# Fitting a nanobody to a Pseudomonas phosphopantetheine-binding protein

The site on this Pseudomonas phosphopantetheine-binding protein posed a mixed chemical problem. Its helices presented greasy side chains, including F53 and V81, while the loop at G54 and the tail from A86 to P90 offered mostly small side chains and backbone. A binder had to cover the grease while satisfying the polar groups beside it.

Target sequence: MNTEITKRVFAIVRNHLPADSFATAFDSDTELQTLGLDSLAVAGVIVSLEETFGLRFPSQRITRQTFESVRTICAAIEDLVVAASAASQP

Starting nanobody: QVQLQESGGGLVQAGGSLRLSCAASGRTDLIKIMGWFRQAPGKEREFVAAIVLVISRTYDADSVKGRFAISRDNAKNTVYLQMNSLKPEDTAVYYCAAVGVITRVNIAEKYQYWGQGTQVTVSS

Backbone model:
């Protein structure tokens, strides 16, 4: 898993969790709903991710599965960066 | 908000090597992609190489593949173009460019910030 993407995604997600969950340790596989990340918070996470990474989430990627964990968010970010930055044919 | 400064150009014999540098300053946190383009007299600007910074993924034009390599120095907000096995047809002004969004790397019109260029001349 890309270390720079992971570090930034953890920071963004933590900033959108409820204040009482800040002391809870979690890792990249922790289900974010169990930490209180609701649909309003996910919207804020999306805005922050788009600003941080300079990309846009297509509506097809805005799913419960994409925002299940830090790992699934990081995978989506990497896929979007690779797809959007592809060079055209020579 | 972002300034780019190329260096390292010059005159070199065919078969030789040069290393170009591009130092970024200002709001370098905005930069997502850095790249190199070149323009020879009477020709259109062409893509040479680019790096997508967050994933350190590099792209090279077919005309330079195996001979040129783009790289970066995170500590100095600097990218380099190592140019080996130089040919007279590599003679051009080389421009550093940058953009603040993830986009196709080889489309010059997508790049927001440009350096002033550095001349590379390869003699036979």
């Amino acid at each position: 898993m890309n270390t720079e993407i992971t570090k930034r995604v953890f920071a963004i997600v933590r900033n959108h969790l409820p204040a009482d969950s800040f002391a809870t340790a979690f890792d990249s596989d922790t289900e974010l709903q169990t930490l209180g990340l609701d649909s309003l918070a996910v919207a804020g996470v999306i805005v922050s991710l788009e600003e941080t990474f300079g990309l846009r989430f297509p509506s097809q990627r805005i799913t419960r599965q994409t925002f299940e964990s830090v790992r699934t968010i990081c995978a989506a970010i990497e896929d979007l960066v690779v797809a959007a930055s592809a060079a055209s044919q020579p | 908000q972002v300034q780019l400064q190329e260096s390292g150009g010059g005159l070199v014999q065919a078969g030789g090597s040069l290393r170009l540098s591009c130092a970024a300053s200002g709001r370098t946190d905005l930069i997502k992609i850095m790249g190199w383009f070149r323009q020879a007299p009477g020709k259109e600007r062409e893509f040479v190489a680019a790096i997508v910074l967050v994933i350190s993924r590099t792209y090279d034009a077919d005309s330079v593949k195996g001979r040129f390599a783009i790289s970066r120095d995170n500590a100095k907000n600097t990218v380099y173009l190592q140019m080996n096995s130089l040919k007279p047809e590599d003679t051009a002004v080389y421009y550093c460019a940058a953009v603040g969004v993830i986009t196709r790397v080889n489309i010059a019109e997508k790049y927001q910030y440009w350096g002033q260029g550095t001349q590379v001349t390869v003699s036979s």

All structures and binding outcomes here were predicted from modelled interfaces, not measured. Residues are numbered sequentially along each chain, not by an antibody scheme. Every substitution was in the binder, and each design was compared with the template, the best design up to that point.

## Design 1: V54->L

Judged against the template, V54->L conferred diminished predicted binding. In CDR2, V54 had rested against target E4, F53 and V81. Leucine reached I5 but left V81, suggesting that branching farther from the backbone suited this patch less well.

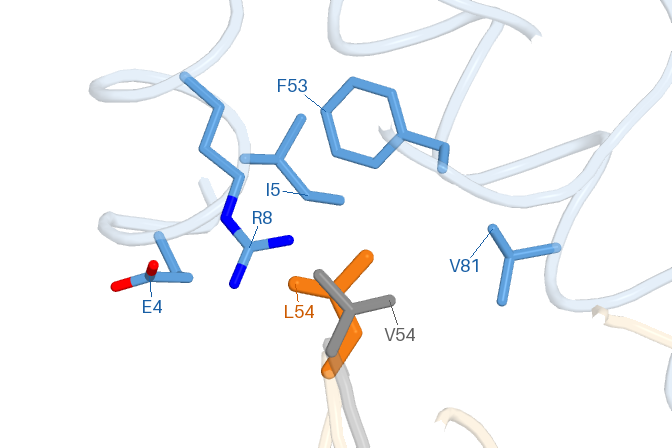
V54->L near target E4, I5, F53 and V81, with the old side chain gray, the new one orange and target residues blue. Here and below, any dashes link polar atoms that lie close in one sampled model; the text counts only contacts that most of the models share.

## Design 2: I102->L

With I102->L in CDR3, the binder was expected to bind less strongly. Leucine kept the backbone hydrogen bond to target G54 and contact with V81 and A84, but traded S85 for G54 and L55. Hydrogen bonds from binder Y59 to target S85 and binder R104 to target S88 disappeared, so the altered shape may have unsettled the grip on the tail.

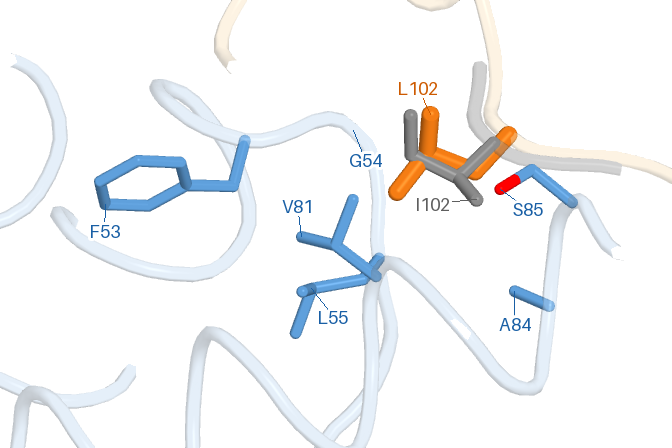
I102->L near target G54, L55, V81, A84 and S85.

## Design 3: V101->H, V105->S, N106->L

Together, V101->H, V105->S and N106->L produced much looser predicted binding. In the template's CDR3, V101 had grazed target G54, V105 had covered S85 and A87, and N106 had hydrogen-bonded to S88. Leucine's side chain cannot form such bonds and serine offers less greasy surface, but the variant could not be placed reliably and no single cause was isolated.

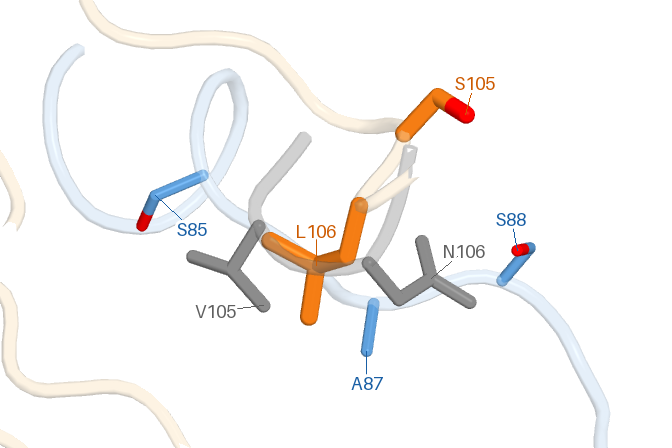
N106->L and V105->S laid onto the earlier design's pose, near target S85, A87 and S88.

## Design 4: V105->L

The V105->L variant lost to the template on predicted affinity. Valine had lain against target S85 and A87, whereas leucine yielded no dependable model of the complex. Both are hydrophobic, so size or branching probably mattered against this stretch of small residues.

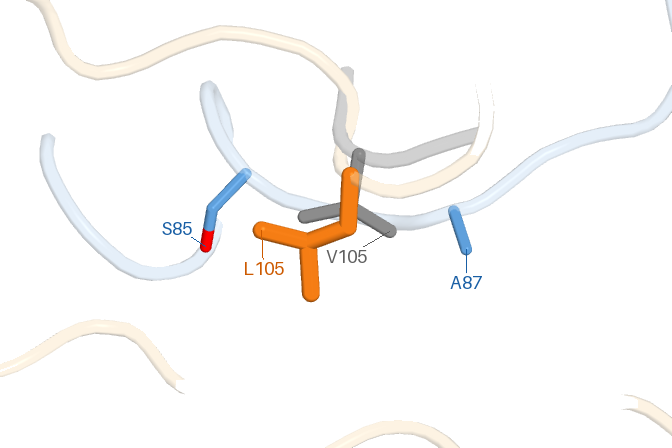
V105->L near target S85 and A87.

## Design 5: V52->T

The V52->T mutant was predicted to bind far less avidly. In CDR2, V52 had only brushed target V81 and S85, and the variant's placement was uncertain. Such light contact did not explain the loss, though swapping a methyl for a hydroxyl may have disturbed the binder's own packing.

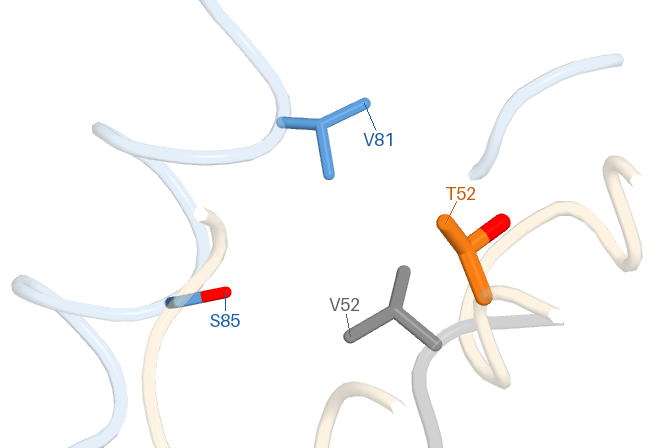
V52->T near target V81 and S85.

## Design 6: I102->Q

The modelled complex bearing I102->Q was much tighter than the template's. Glutamine gave up contact with target A84 and S85, but kept V81 and the backbone bond to G54, and added a hydrogen bond to the backbone of F53. Helix ends often expose unpaired carbonyls, and satisfying one with an amide plausibly explained the gain. This design became the template.

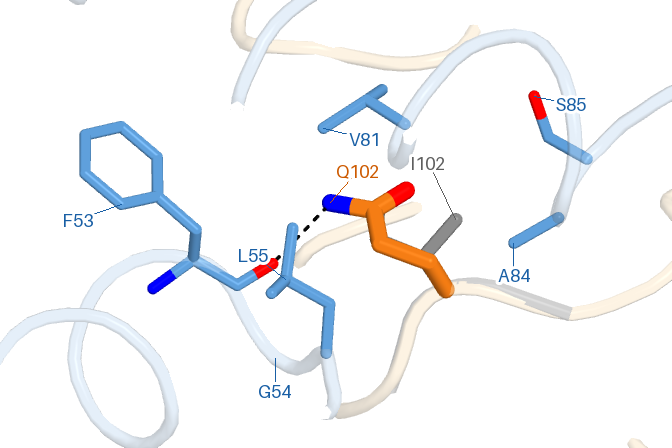
I102->Q near target F53, G54, V81, A84 and S85.

## Design 7: Y59->H, T103->L, V105->M

Y59->H, T103->L and V105->M jointly conferred greatly diminished predicted binding. In this template, Y59 in CDR2 had leaned on target A86 and A87, T103 had skimmed A84 and S85, and V105 had formed a backbone hydrogen bond with S85. No trustworthy arrangement emerged. A longer residue at 105 echoed design 4, although any of the three could have been responsible.

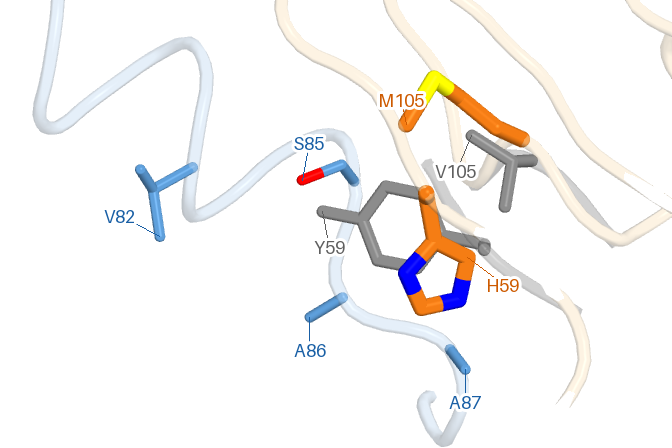
V105->M and Y59->H near target S85, A86 and A87.

## Design 8: V101->R, Q102->I, T103->V

Given V101->R, Q102->I and T103->V, the binder was expected to bind far less strongly, and its position on the target was unresolved. V101 and T103 had made only marginal contacts. Restoring isoleucine removed the amide able to bond to target F53, which made it the likeliest contributor in light of design 6.

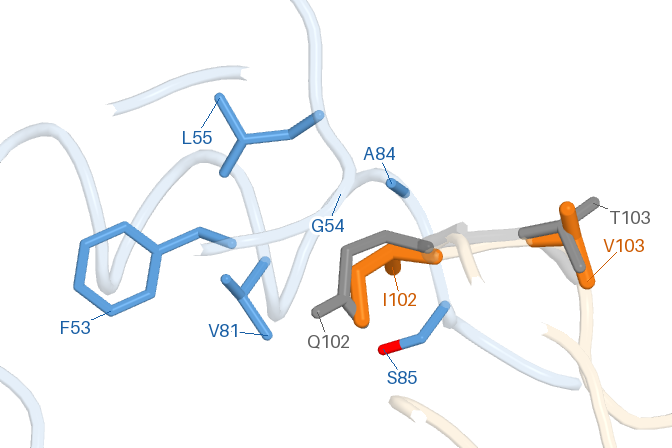
Q102->I and T103->V laid onto the earlier design's pose, near target F53, G54, A84 and S85.

## Design 9: V101->R, Q102->I, R104->K

V101->R, Q102->I and R104->K produced looser predicted binding. I102 lacked the bond to target F53, while K104 kept arginine's backbone bond with A84 but lost its bond to the A86 backbone. Binder Y59 also left A86. Closer contact between R101 and target G54, and a new bond from binder K32 to the target T52 backbone, apparently did not compensate.

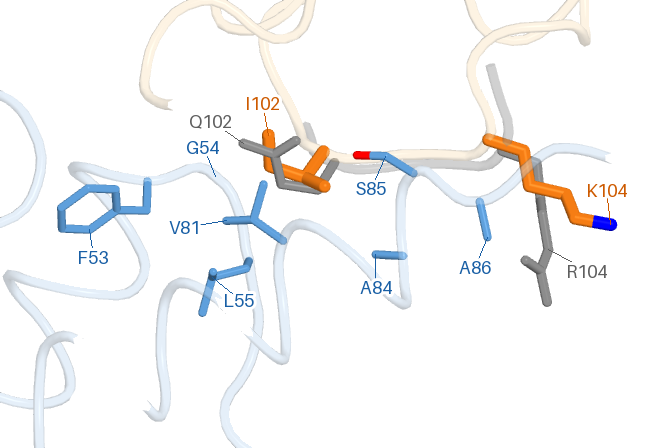
Q102->I and R104->K near target F53, G54, A84 and A86.

## Design 10: V54->I, Q102->I, N106->G

The variant with V54->I, Q102->I and N106->G lost on predicted affinity. I54 kept valine's partners, added target I5 and hydrogen-bonded through its backbone to N2. However, I102 again forfeited the F53 bond, and G106, having no side chain, nearly lost touch with A87. These CDR3 losses may have outweighed any benefit in CDR2.

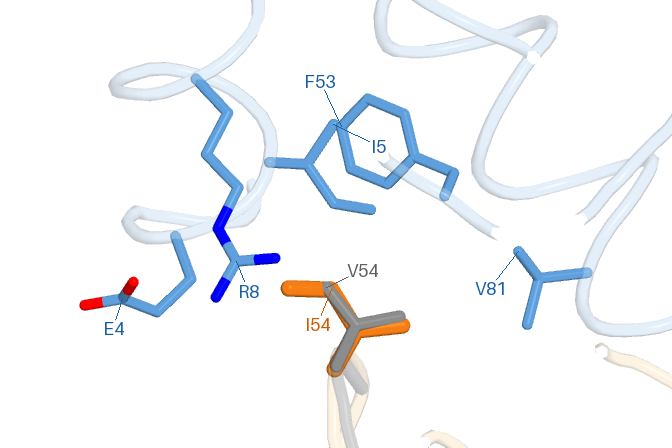
V54->I near target E4, I5, F53 and V81.

## Design 11: V54->I, R104->H, N106->D

The mutant carrying V54->I, R104->H and N106->D was predicted to bind more avidly. I54 extended to target I5 and R8 while retaining V81, unlike the earlier leucine. H104 preserved the bonds to A84 and A86, and both it and binder I107 met S88.

Where N106 had contacted only A87, D106 also hydrogen-bonded to target S88 and to the backbone of S88 and Q89. A carboxylate readily accepts bonds from hydroxyls and backbone NH groups, though no substitution could be credited alone. This design became the template.

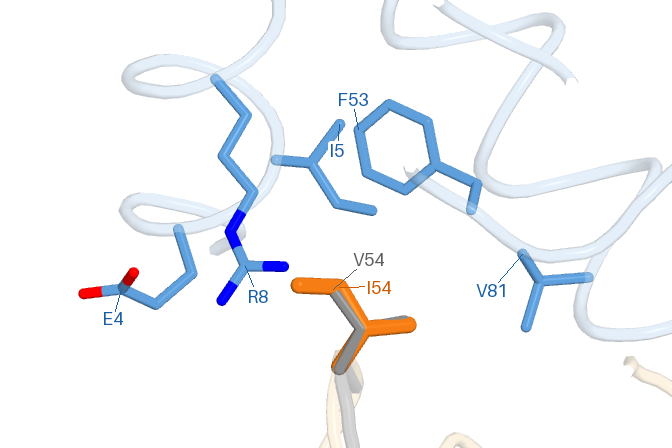
V54->I near target E4, I5, R8, F53 and V81.

## Design 12: M34->S, T103->V, H104->P

The complex bearing M34->S, T103->V and H104->P was likely tighter than the template's. Position 34 in CDR1 made no lasting target contact, and 103 remained peripheral. Proline surrendered histidine's bonds to target A84 and A86, but binder V52 settled against S85 and V101 against G54.

The contacts did not clearly explain the gain. Proline may have stiffened CDR3 in a useful shape, but the other changes could have contributed. All three were carried into the new template.

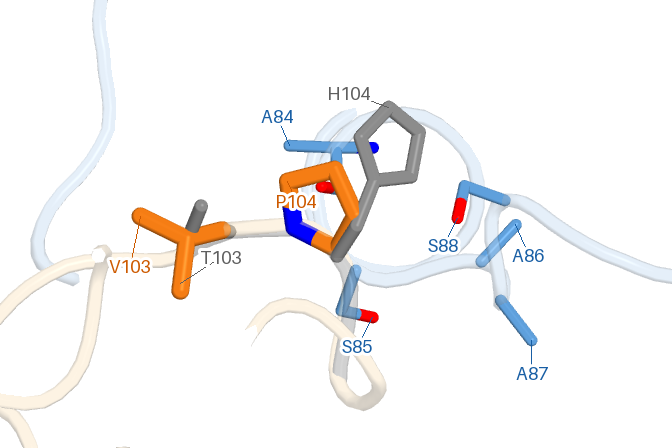
H104->P and T103->V near target A84, S85, A86 and S88.

## Design 13: P104->F

P104->F conferred sharply diminished predicted binding. Proline had only skimmed the tail, whereas phenylalanine regained the backbone bond with target A84 and lay against S88. Yet binder V105 lost its backbone bond with S85. In this template, loop shape seemed to matter more than direct contact at 104.

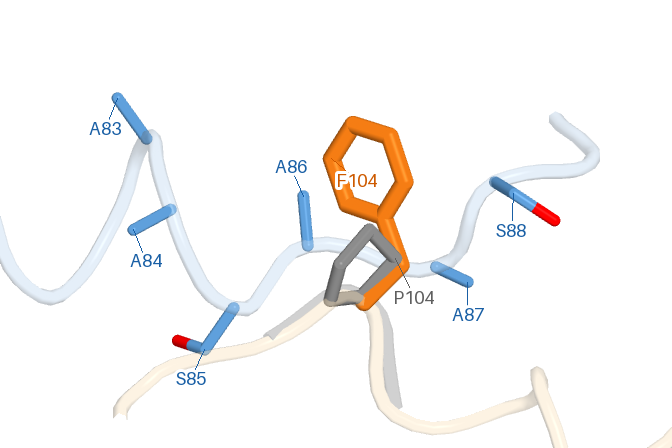
P104->F near target A84, S85, A86 and S88.

## Design 14: K32->S, V52->F, D106->T

With K32->S, V52->F and D106->T, the binder was expected to bind far less strongly, and no reliable complex was obtained. K32 in CDR1 had covered target F53 and G54, V52 had met S85, and D106 had bonded to S88 and Q89. Shortening the first, enlarging the second or removing the carboxylate could each have done harm.

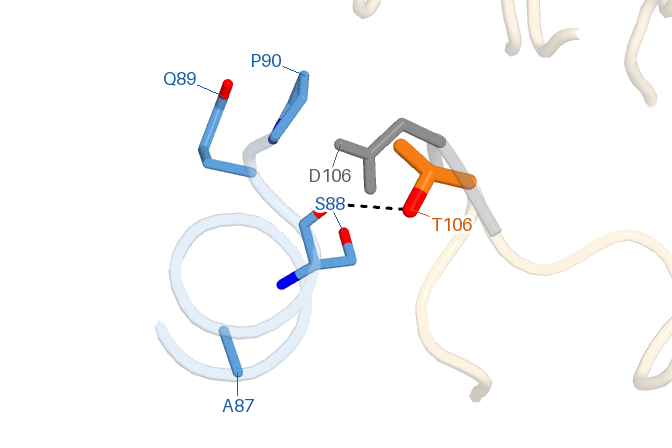
D106->T near target A87, S88 and Q89.

## Design 15: V101->R

V101->R produced roughly equivalent predicted binding, and the template kept valine. Both residues touched target G54, perhaps because arginine's aliphatic stem could stand in for valine. This tolerance hinted that the losses in designs 8 and 9 arose elsewhere, although their template differed.

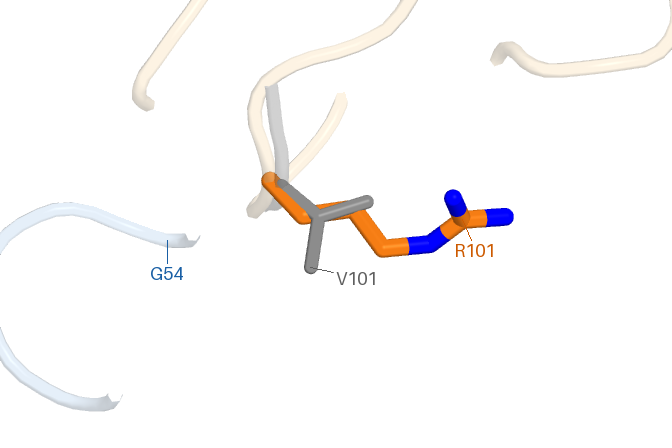
V101->R near target G54.

## Design 16: I55->V, R57->I, P104->A

The variant with I55->V, R57->I and P104->A lost on predicted affinity. In CDR2, position 55 still met target V81 and 57 still grazed V82. A104 regained the backbone bond with A84, while binder K32 slipped off G54. Losing proline's rigidity would fit design 13, but the CDR2 changes were not tested separately.

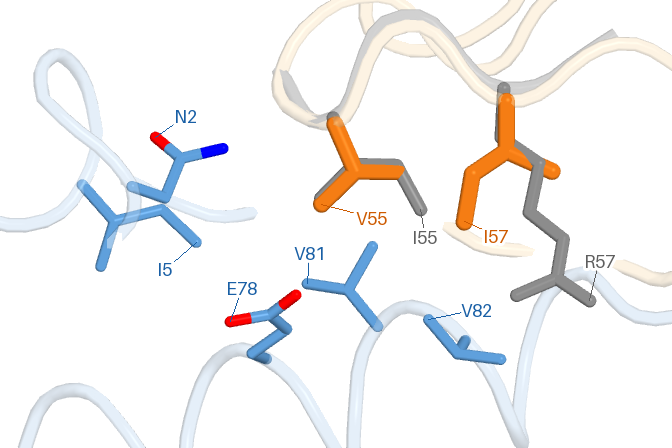
I55->V and R57->I near target E78, V81 and V82.

## Design 17: I55->T, Y59->W, I107->Y

The mutant carrying I55->T, Y59->W and I107->Y was predicted to bind far less avidly. The original residues had rested on target V81, A86 and S88, respectively. A hydroxyl beside V81 or larger rings along the tail might have fitted poorly, but the complex was too uncertain to tell.

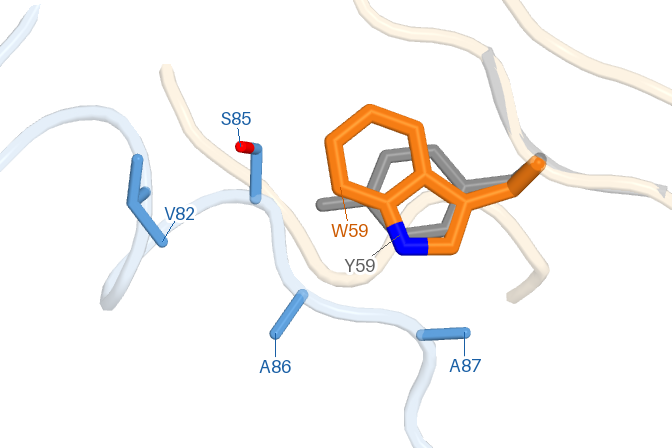
Y59->W laid onto the earlier design's pose, near target S85, A86 and A87.

## What the target wanted

Design 12 was the best overall, with a confidently modelled interface and much stronger predicted binding than the start. It carried M34->S, V54->I, I102->Q, T103->V, R104->P and N106->D.

Final nanobody: QVQLQESGGGLVQAGGSLRLSCAASGRTDLIKISGWFRQAPGKEREFVAAIVLIISRTYDADSVKGRFAISRDNAKNTVYLQMNSLKPEDTAVYYCAAVGVQVPVDIAEKYQYWGQGTQVTVSS

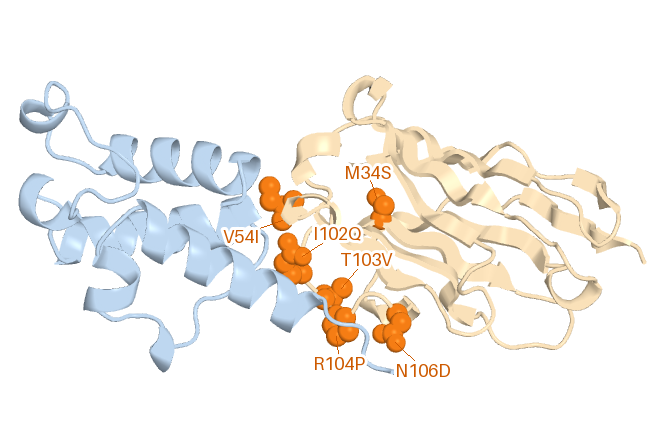
The final complex, with the target pale blue, the binder pale orange and side chains differing from the start as orange spheres.

The predictions favored branched hydrophobic residues against the helices, with binder I54 spanning target I5, F53 and V81, and I55 beside V81. At the helix end, they favored glutamine at 102 to bond with the F53 backbone, the clearest single gain, while binder K32 covered F53 and G54. Along the tail, they favored compact valines at 52 and 105, tyrosine at 59, proline at 104 and a hydrogen-bond acceptor at 106, although Y59 and D106 were tested only in combinations.

Position 101 tolerated arginine. The changes to avoid, on these predictions, were leucine at 54, 102 or 105, threonine at 52, phenylalanine in place of P104, and a return to isoleucine at 102.